The target is a TraR/DksA family transcriptional regulator from the Telluria group.

Target sequence: MNGLETQQWETLQERLRQDYAGLLAQLADETLHTAALRRPLPHETQASPSDNASQRSFEAQQMEAAAHTLQQLQSVRHALTKFAEASYGLCESCGDHIGYSRLNARPDARLCIDCQTRAELHGRPQPA

Starting nanobody, numbered sequentially along the chain: EVQLVESGGGLVQAGGSLRLSCVASGIIAGPKRMAWYRQPPGNERDWVATIIGKNINYADSVKGRFTVSRDNAKNTLYLQMNSLEPEDTATYYCWDARLMIWGQGTLVTVSS

Modelled complex:
Amino acid sequence: MNGLETQQWETLQERLRQDYAGLLAQLADETLHTAALRRPLPHETQASPSDNASQRSFEAQQMEAAAHTLQQLQSVRHALTKFAEASYGLCESCGDHIGYSRLNARPDARLCIDCQTRAELHGRPQPA
Amino acid sequence: EVQLVESGGGLVQAGGSLRLSCVASGIIAGPKRMAWYRQPPGNERDWVATIIGKNINYADSVKGRFTVSRDNAKNTLYLQMNSLEPEDTATYYCWDARLMIWGQGTLVTVSS
Repeated sequence: MNGLETQQWETLQERLRQDYAGLLAQLADETLHTAALRRPLPHETQASPSDNASQRSFEAQQMEAAAHTLQQLQSVRHALTKFAEASYGLCESCGDHIGYSRLNARPDARLCIDCQTRAELHGRPQPA
Repeated sequence: EVQLVESGGGLVQAGGSLRLSCVASGIIAGPKRMAWYRQPPGNERDWVATIIGKNINYADSVKGRFTVSRDNAKNTLYLQMNSLEPEDTATYYCWDARLMIWGQGTLVTVSS
């Protein structure tokens, strides 16, 4: 099982399923919260420049949080596809085992340590 | 923009062979996990085979009949299909795991 015991395989799959569900709930909350903040208050007809700047800064932070959550969601989804292909636990670059220690810390890891290090030296950001 | 284009599908008699190609247009840096999936008429998309690094995994239903290969210089993934059966009739899709993108598909029809 690609360097994983059966129980490790099943536990990691269940953790990823739970992570996916939690990230969906988090994304829904972040988008609903942002929409609620954009509604005018019942008596709001005009806002001062400092009020508008503060609101735009908060909205930018909330949009960045939702984008980060979406990126995590996509990474977990990607990892879940590997179980159906009998490929979970394999490095997507070299095909060697990623290893339980790394997957236990980062269940959505795509690369083994060696390949992750090599990819980072080429200056391109990689998902965990 | 990167696109995957499948080709090589068509009508073939049972017992026959076909070779599918998946050509990646544009520059694809580094991903080593690609797959073939197929969608039989009226059914869900089923996994066929995955190449991941040095490993190639096959679905049990195609083991010994289908062979995956890759030509990195041409950015092309191949699926050699031998001893075709009517149950192999489907639209075949190429999938790139790094980009999480699908090709448009190529129809394979195996007549009895």

All structures and outcomes here are model predictions, not experimental results.

## Mutant 1

Problem: T50V/G53I is claimed to bind better than the reference, which is initially the starting nanobody. Do you agree?

Solution: Disagree; it is predicted to bind far worse, and no reliable pose emerges. In the reference's CDR2, T50 hydrogen-bonds to target E85, while G53 grazes the target's E92–G95 loop. Valine lacks threonine's hydroxyl and isoleucine adds considerable bulk, so either could be responsible.

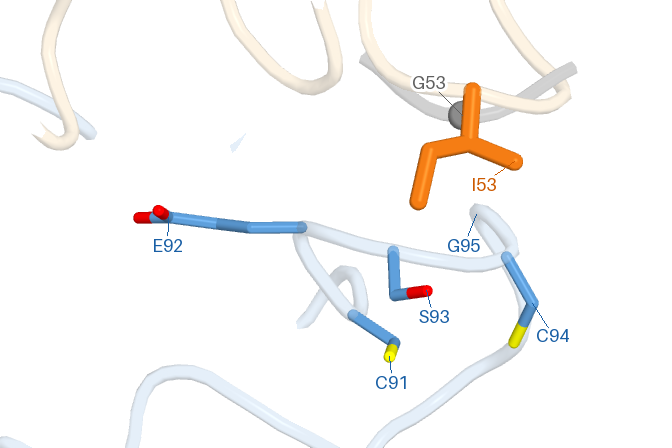
G53I laid onto the reference pose beside target C91–G95, with the old side chain gray, the new one orange and target residues blue. Each close-up shows one of several predicted models, with close polar atoms joined by dashes; some don't hold up in repeat predictions, and the text doesn't count them.

## Mutant 2

Problem: Could A29N/A97S boost affinity for the target?

Solution: No, predicted binding falls sharply, leaving no trustworthy pose. A29 in CDR1 only brushes target R124, and A97 in CDR3 hydrogen-bonds through its backbone to target H78. Both mutations add polarity, but serine could still make that bond, so the contacts leave the loss unexplained.

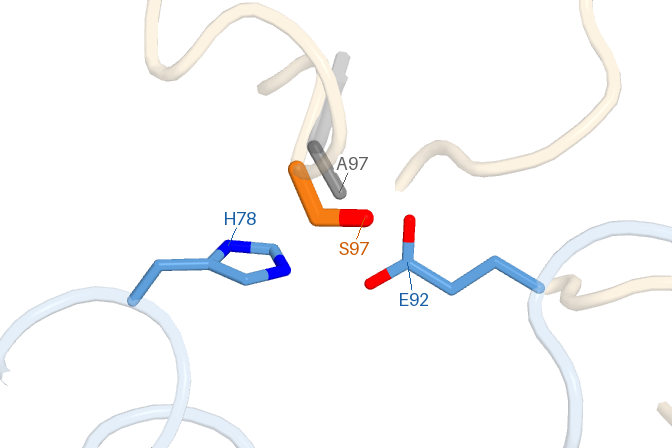
A97S beside target H78 and E92.

## Mutant 3

Problem: Would R33N/R98E be a stronger or a weaker candidate?

Solution: Much weaker, the prediction suggests, with no dependable pose. R33 in CDR1 forms salt bridges with target E85 and E92, hydrogen-bonds to H78 and T81, and rests against K82. R98 in CDR3 skims target R110. Removing two positive charges and adding a negative one may be unfavorable near the target's glutamates.

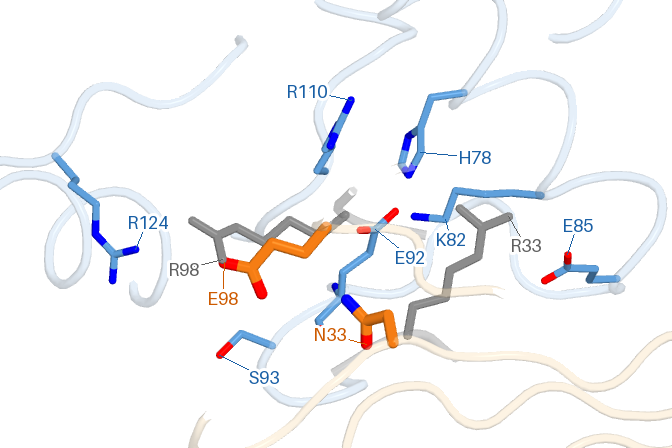
R33N/R98E laid onto the reference pose, near target H78, E85, E92 and R110.

## Mutant 4

Problem: What does R33N/A97I do to affinity?

Solution: It raises predicted affinity, and this mutant becomes the reference. The pose shifts. N33 trades arginine's salt bridges for hydrogen bonds to the backbone of target E92 and S93. I97 keeps the backbone bond to target H78 and adds packing against E85 and E92. Binder R98 now engages target E92 and S93, and binder T50 switches from the side chain of target E85 to its backbone.

Isoleucine may fill space that arginine vacates, though neither mutation is isolated. Evidently R33 is dispensable in the right company.

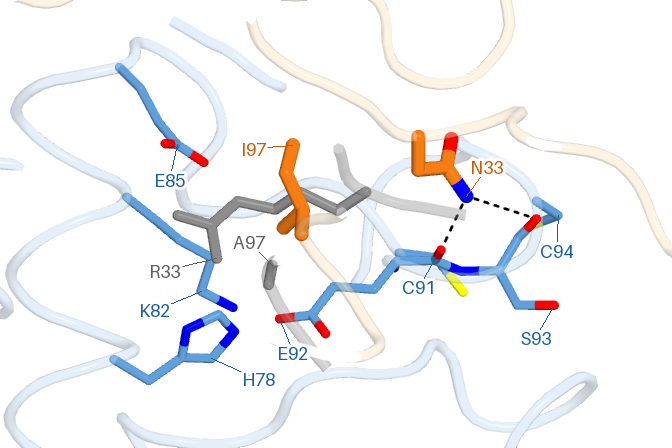
R33N/A97I among target H78, E85, E92 and S93.

## Mutant 5

Problem: Does M100E weaken or strengthen the association?

Solution: It weakens the predicted association. M100 in CDR3 lies against target Q74 and H78. Glutamate keeps the H78 contact and gains a salt bridge to target R110, but loses Q74. In this setting, the charge pair perhaps fails to repay the lost packing and the cost of stripping water from a carboxylate.

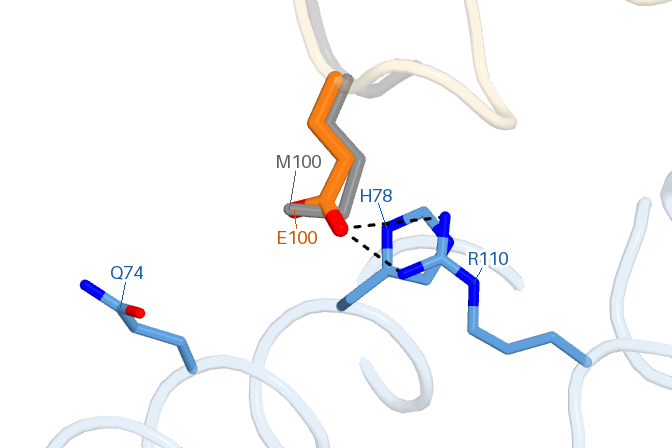
M100E beside target Q74, H78 and R110.

## Mutant 6

Problem: T50L/M100V is claimed to outperform the reference. Do you agree?

Solution: Disagree; modelled binding is far worse, without a credible pose. Leucine cannot reproduce the hydrogen bond from T50's side chain to the target's E85 backbone. Valine is shorter than M100 and may not reach target Q74 and H78. Their effects cannot be separated.

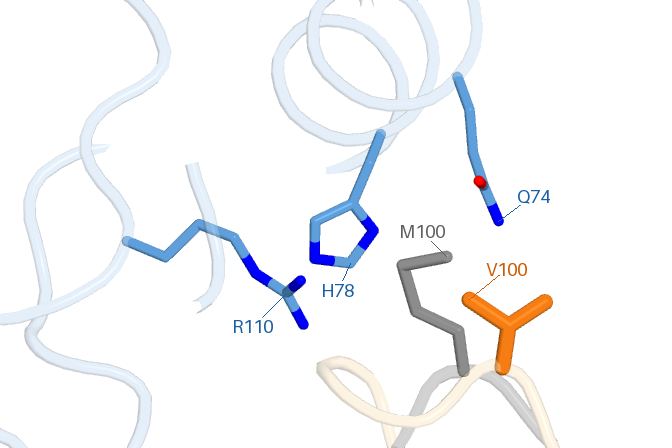
M100V laid onto the reference pose, near target Q74, H78 and R110.

## Mutant 7

Problem: Could A35V/I97T improve binding?

Solution: No, it is expected to reduce binding greatly. V35 in CDR1 packs against target E85, which alanine only grazed. However, T97 loses isoleucine's backbone bond to target H78 and its close fit against E85 and E92. Binder R98 also lets go of target E92 and S93. A smaller, polar residue at 97 plausibly loosens CDR3, although A35V may contribute.

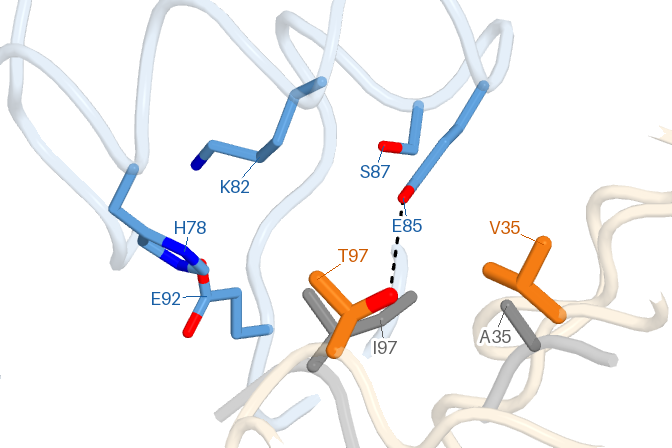
A35V/I97T near target H78, K82, E85 and E92.

## Mutant 8

Problem: Is I52V/N55H a stronger or a weaker candidate?

Solution: Stronger, according to the model, and it becomes the reference. Both CDR2 positions lean on target L90 before and after, so the contacts do not explain the gain. The shorter valine or the flat histidine ring may simply fit that hydrophobic side chain better.

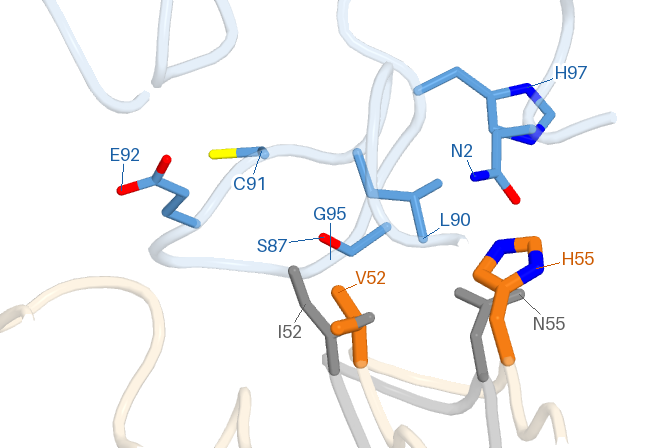
I52V/N55H around target L90, with S87 and G95 nearby.

## Mutant 9

Problem: How does T50R/R98L affect affinity?

Solution: It lowers predicted affinity steeply, and no convincing pose is found. A long, charged arginine replaces the compact T50 that bonds to the target's E85 backbone. In the reference, R98 lies against target E92 and makes a backbone hydrogen bond with R110; leucine removes its charge beside that glutamate. Either change could disrupt the fit.

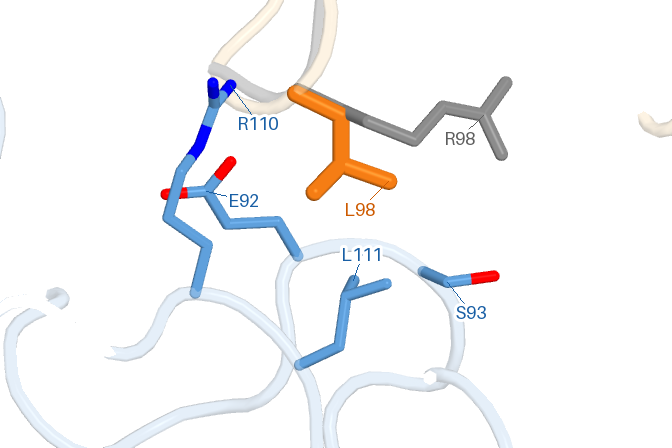
R98L laid onto the reference pose, near target E92, S93 and R110.

## Mutant 10

Problem: Does M100F strengthen or weaken the association?

Solution: It weakens it greatly in the prediction. Phenylalanine retains methionine's packing against target H78 and also reaches R110, while binder N57 gains a hydrogen bond to the target's A86 backbone. These added contacts do not account for the drop. A rigid ring may suit this spot less well than flexible methionine.

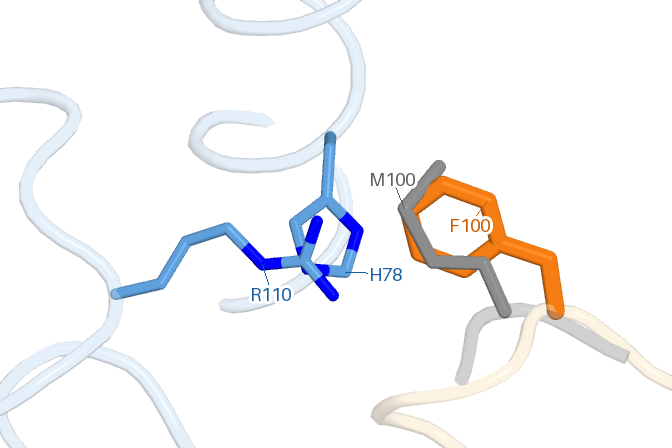
M100F beside target H78 and R110.

## Mutant 11

Problem: G53V is claimed to be a better binder than the reference. Do you agree?

Solution: Agree; it is predicted to bind better and becomes the reference. Glycine only skims target C94 and G95, whereas valine nestles against S93, C94 and G95, probably filling a gap. Binder K32 gains a hydrogen bond to the target's S93 backbone, and framework Y37 and W47 gain packing against target E85 and A84, respectively. Binder I97 loses contact with target E92, and binder R98 its bond to R110.

Since position 53 accepts a branched side chain, mutant 1 may have suffered from T50V or from isoleucine's extra carbon.

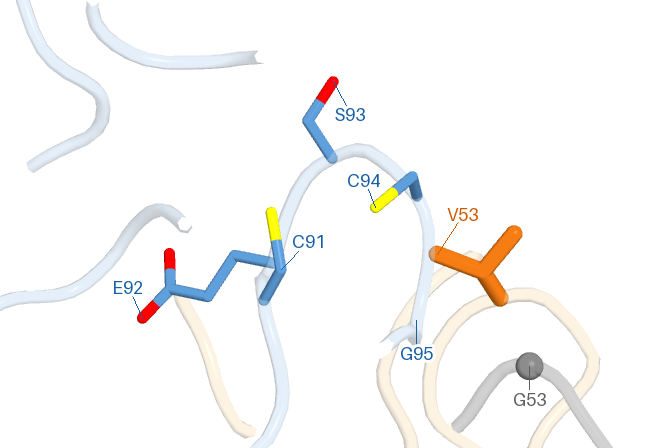
G53V against the target's C91–G95 loop.

## Mutant 12

Problem: Could G30D/M100E boost binding?

Solution: No, predicted binding stays about level. Position 30 in CDR1 makes no lasting target contact with either residue. E100 exchanges methionine's packing on target H78 for a hydrogen bond to it and a salt bridge to R77. Meanwhile, binder K32 loses its bond to target S93, and binder I97 loses its hold on H78 and K82. Gains and losses may cancel.

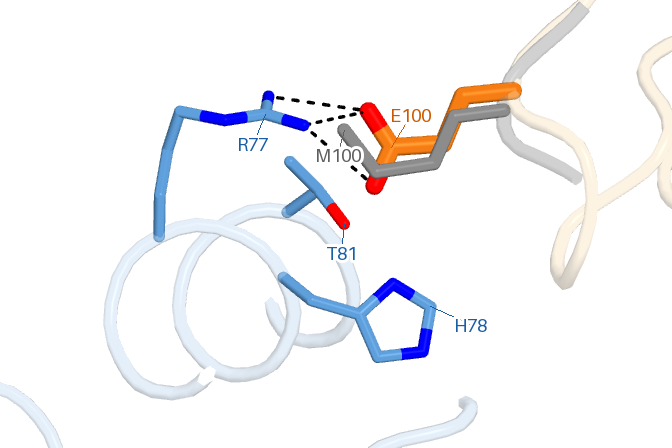
M100E beside target R77, H78 and T81.

## Mutant 13

Problem: Would L99R/M100E make a stronger or a weaker candidate?

Solution: Neither; it is modelled as roughly equivalent. Neither leucine nor arginine at CDR3 position 99 touches the target consistently. E100 again pairs with target R77 and H78, with the same losses at binder K32 and I97. Binder R98 also comes close to the like-charged target R110. Glutamate at 100 seems tolerable here, unlike in mutant 5, but offers no evident advantage.

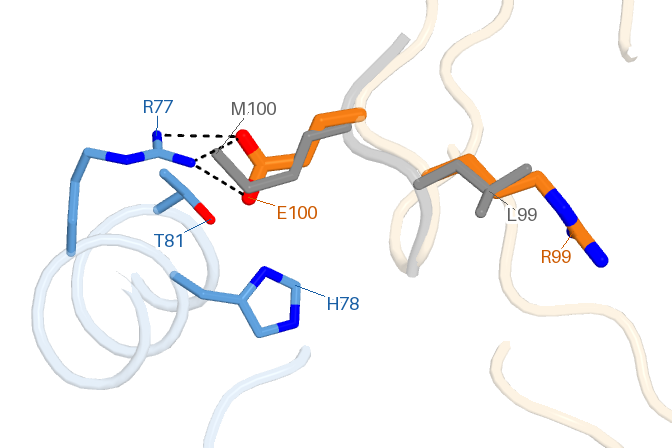
L99R/M100E with target R77, H78 and T81.

## Mutant 14

Problem: What does G30D alone do to affinity?

Solution: It leaves predicted affinity essentially unchanged. Like glycine, aspartate finds no steady partner on the target. Binder K32 loses its hydrogen bond to the target's S93 backbone, which suggests that this bond matters little. It also seems unlikely that G30D hides a large effect of M100E in mutant 12.

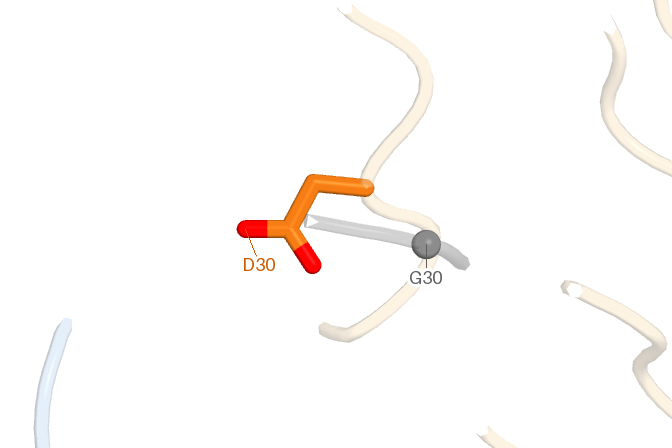
G30D, with no target residue close enough to be drawn.

## Mutant 15

Problem: Does V52I weaken or strengthen the association?

Solution: It weakens the computed association. The restored isoleucine touches target S87 as well as L90, but binder W47 loses its packing against target A84, and binder I97 against K82. The extra carbon may nudge the nanobody away from that helix. This reversal suggests that I52V contributes to the gain in mutant 8.

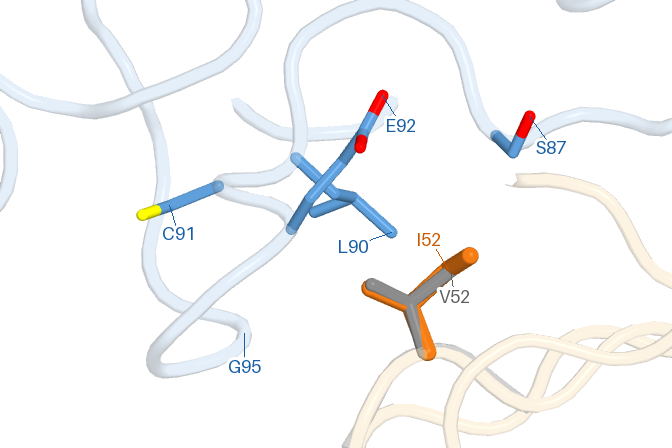
V52I beside target S87 and L90.

## Mutant 16

Problem: T50G/I97K is claimed to bind better than the reference. Do you agree?

Solution: Disagree; it is predicted to bind far worse. G50 gives up threonine's hydrogen bond to the target's E85 backbone. K97 gains a salt bridge to target E85 and a backbone bond with R110, but loses isoleucine's H78 bond and its packing against K82 and E85. Framework Y37 and W47 also lose contacts with target E85 and A86. Despite added contacts from binder N33 and H55, the pair seems to unsettle the arrangement around target E85.

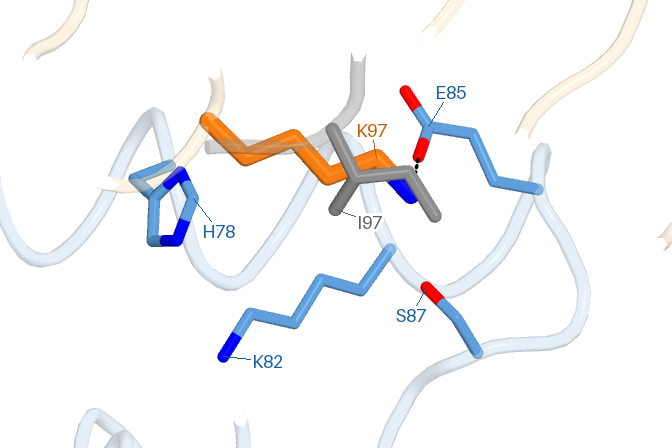
I97K near target H78, K82 and E85.

## What the predictions favor

The best design is mutant 11, carrying R33N/I52V/G53V/N55H/A97I. It is predicted to bind far better than the starting nanobody, with a confidently modelled interface.

Final sequence: EVQLVESGGGLVQAGGSLRLSCVASGIIAGPKNMAWYRQPPGNERDWVATIVVKHINYADSVKGRFTVSRDNAKNTLYLQMNSLEPEDTATYYCWDIRLMIWGQGTLVTVSS

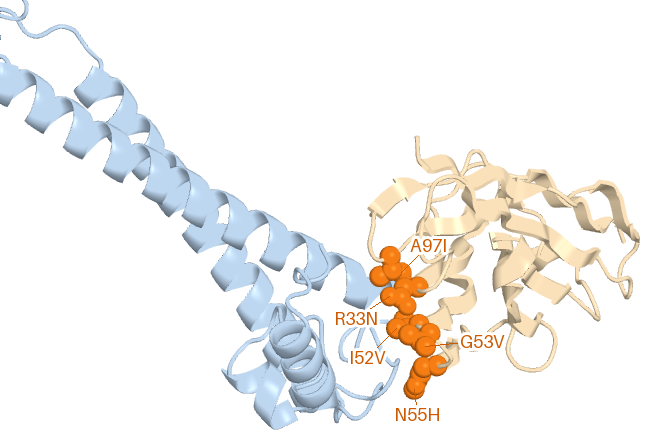
The final complex, with the target pale blue, the binder pale orange and side chains that differ from the start shown as orange spheres.

The predictions favor a binder that surrounds target E85 with hydrogen bonds and close packing. Binder Y37 and W95 bond to its side chain, W47 and T50 to its backbone, and I97 packs against it and K82. Threonine is the safest choice at 50: every mutant replacing it fares far worse, although each carries a second mutation. Position 97 appears to prefer hydrophobic isoleucine over serine, threonine or lysine, with the same caveat.

Along the target's L90–G95 loop, the model favors modest side chains that fit closely. Valine at binder position 52 and histidine at 55 meet L90, valine at 53 covers S93–G95, and asparagine at 33, introduced together with I97, bonds to the E92 backbone. In CDR3, methionine at 100 suits target H78, and R98 is worth retaining, though it is never changed alone.

Avoid extra bulk at binder position 52 and phenylalanine at 100. Expect little from adding charge at 30 or 99, which have no steady target partners, or from glutamate at 100. On this target, a new salt bridge or an extra contact is not enough to improve predicted binding.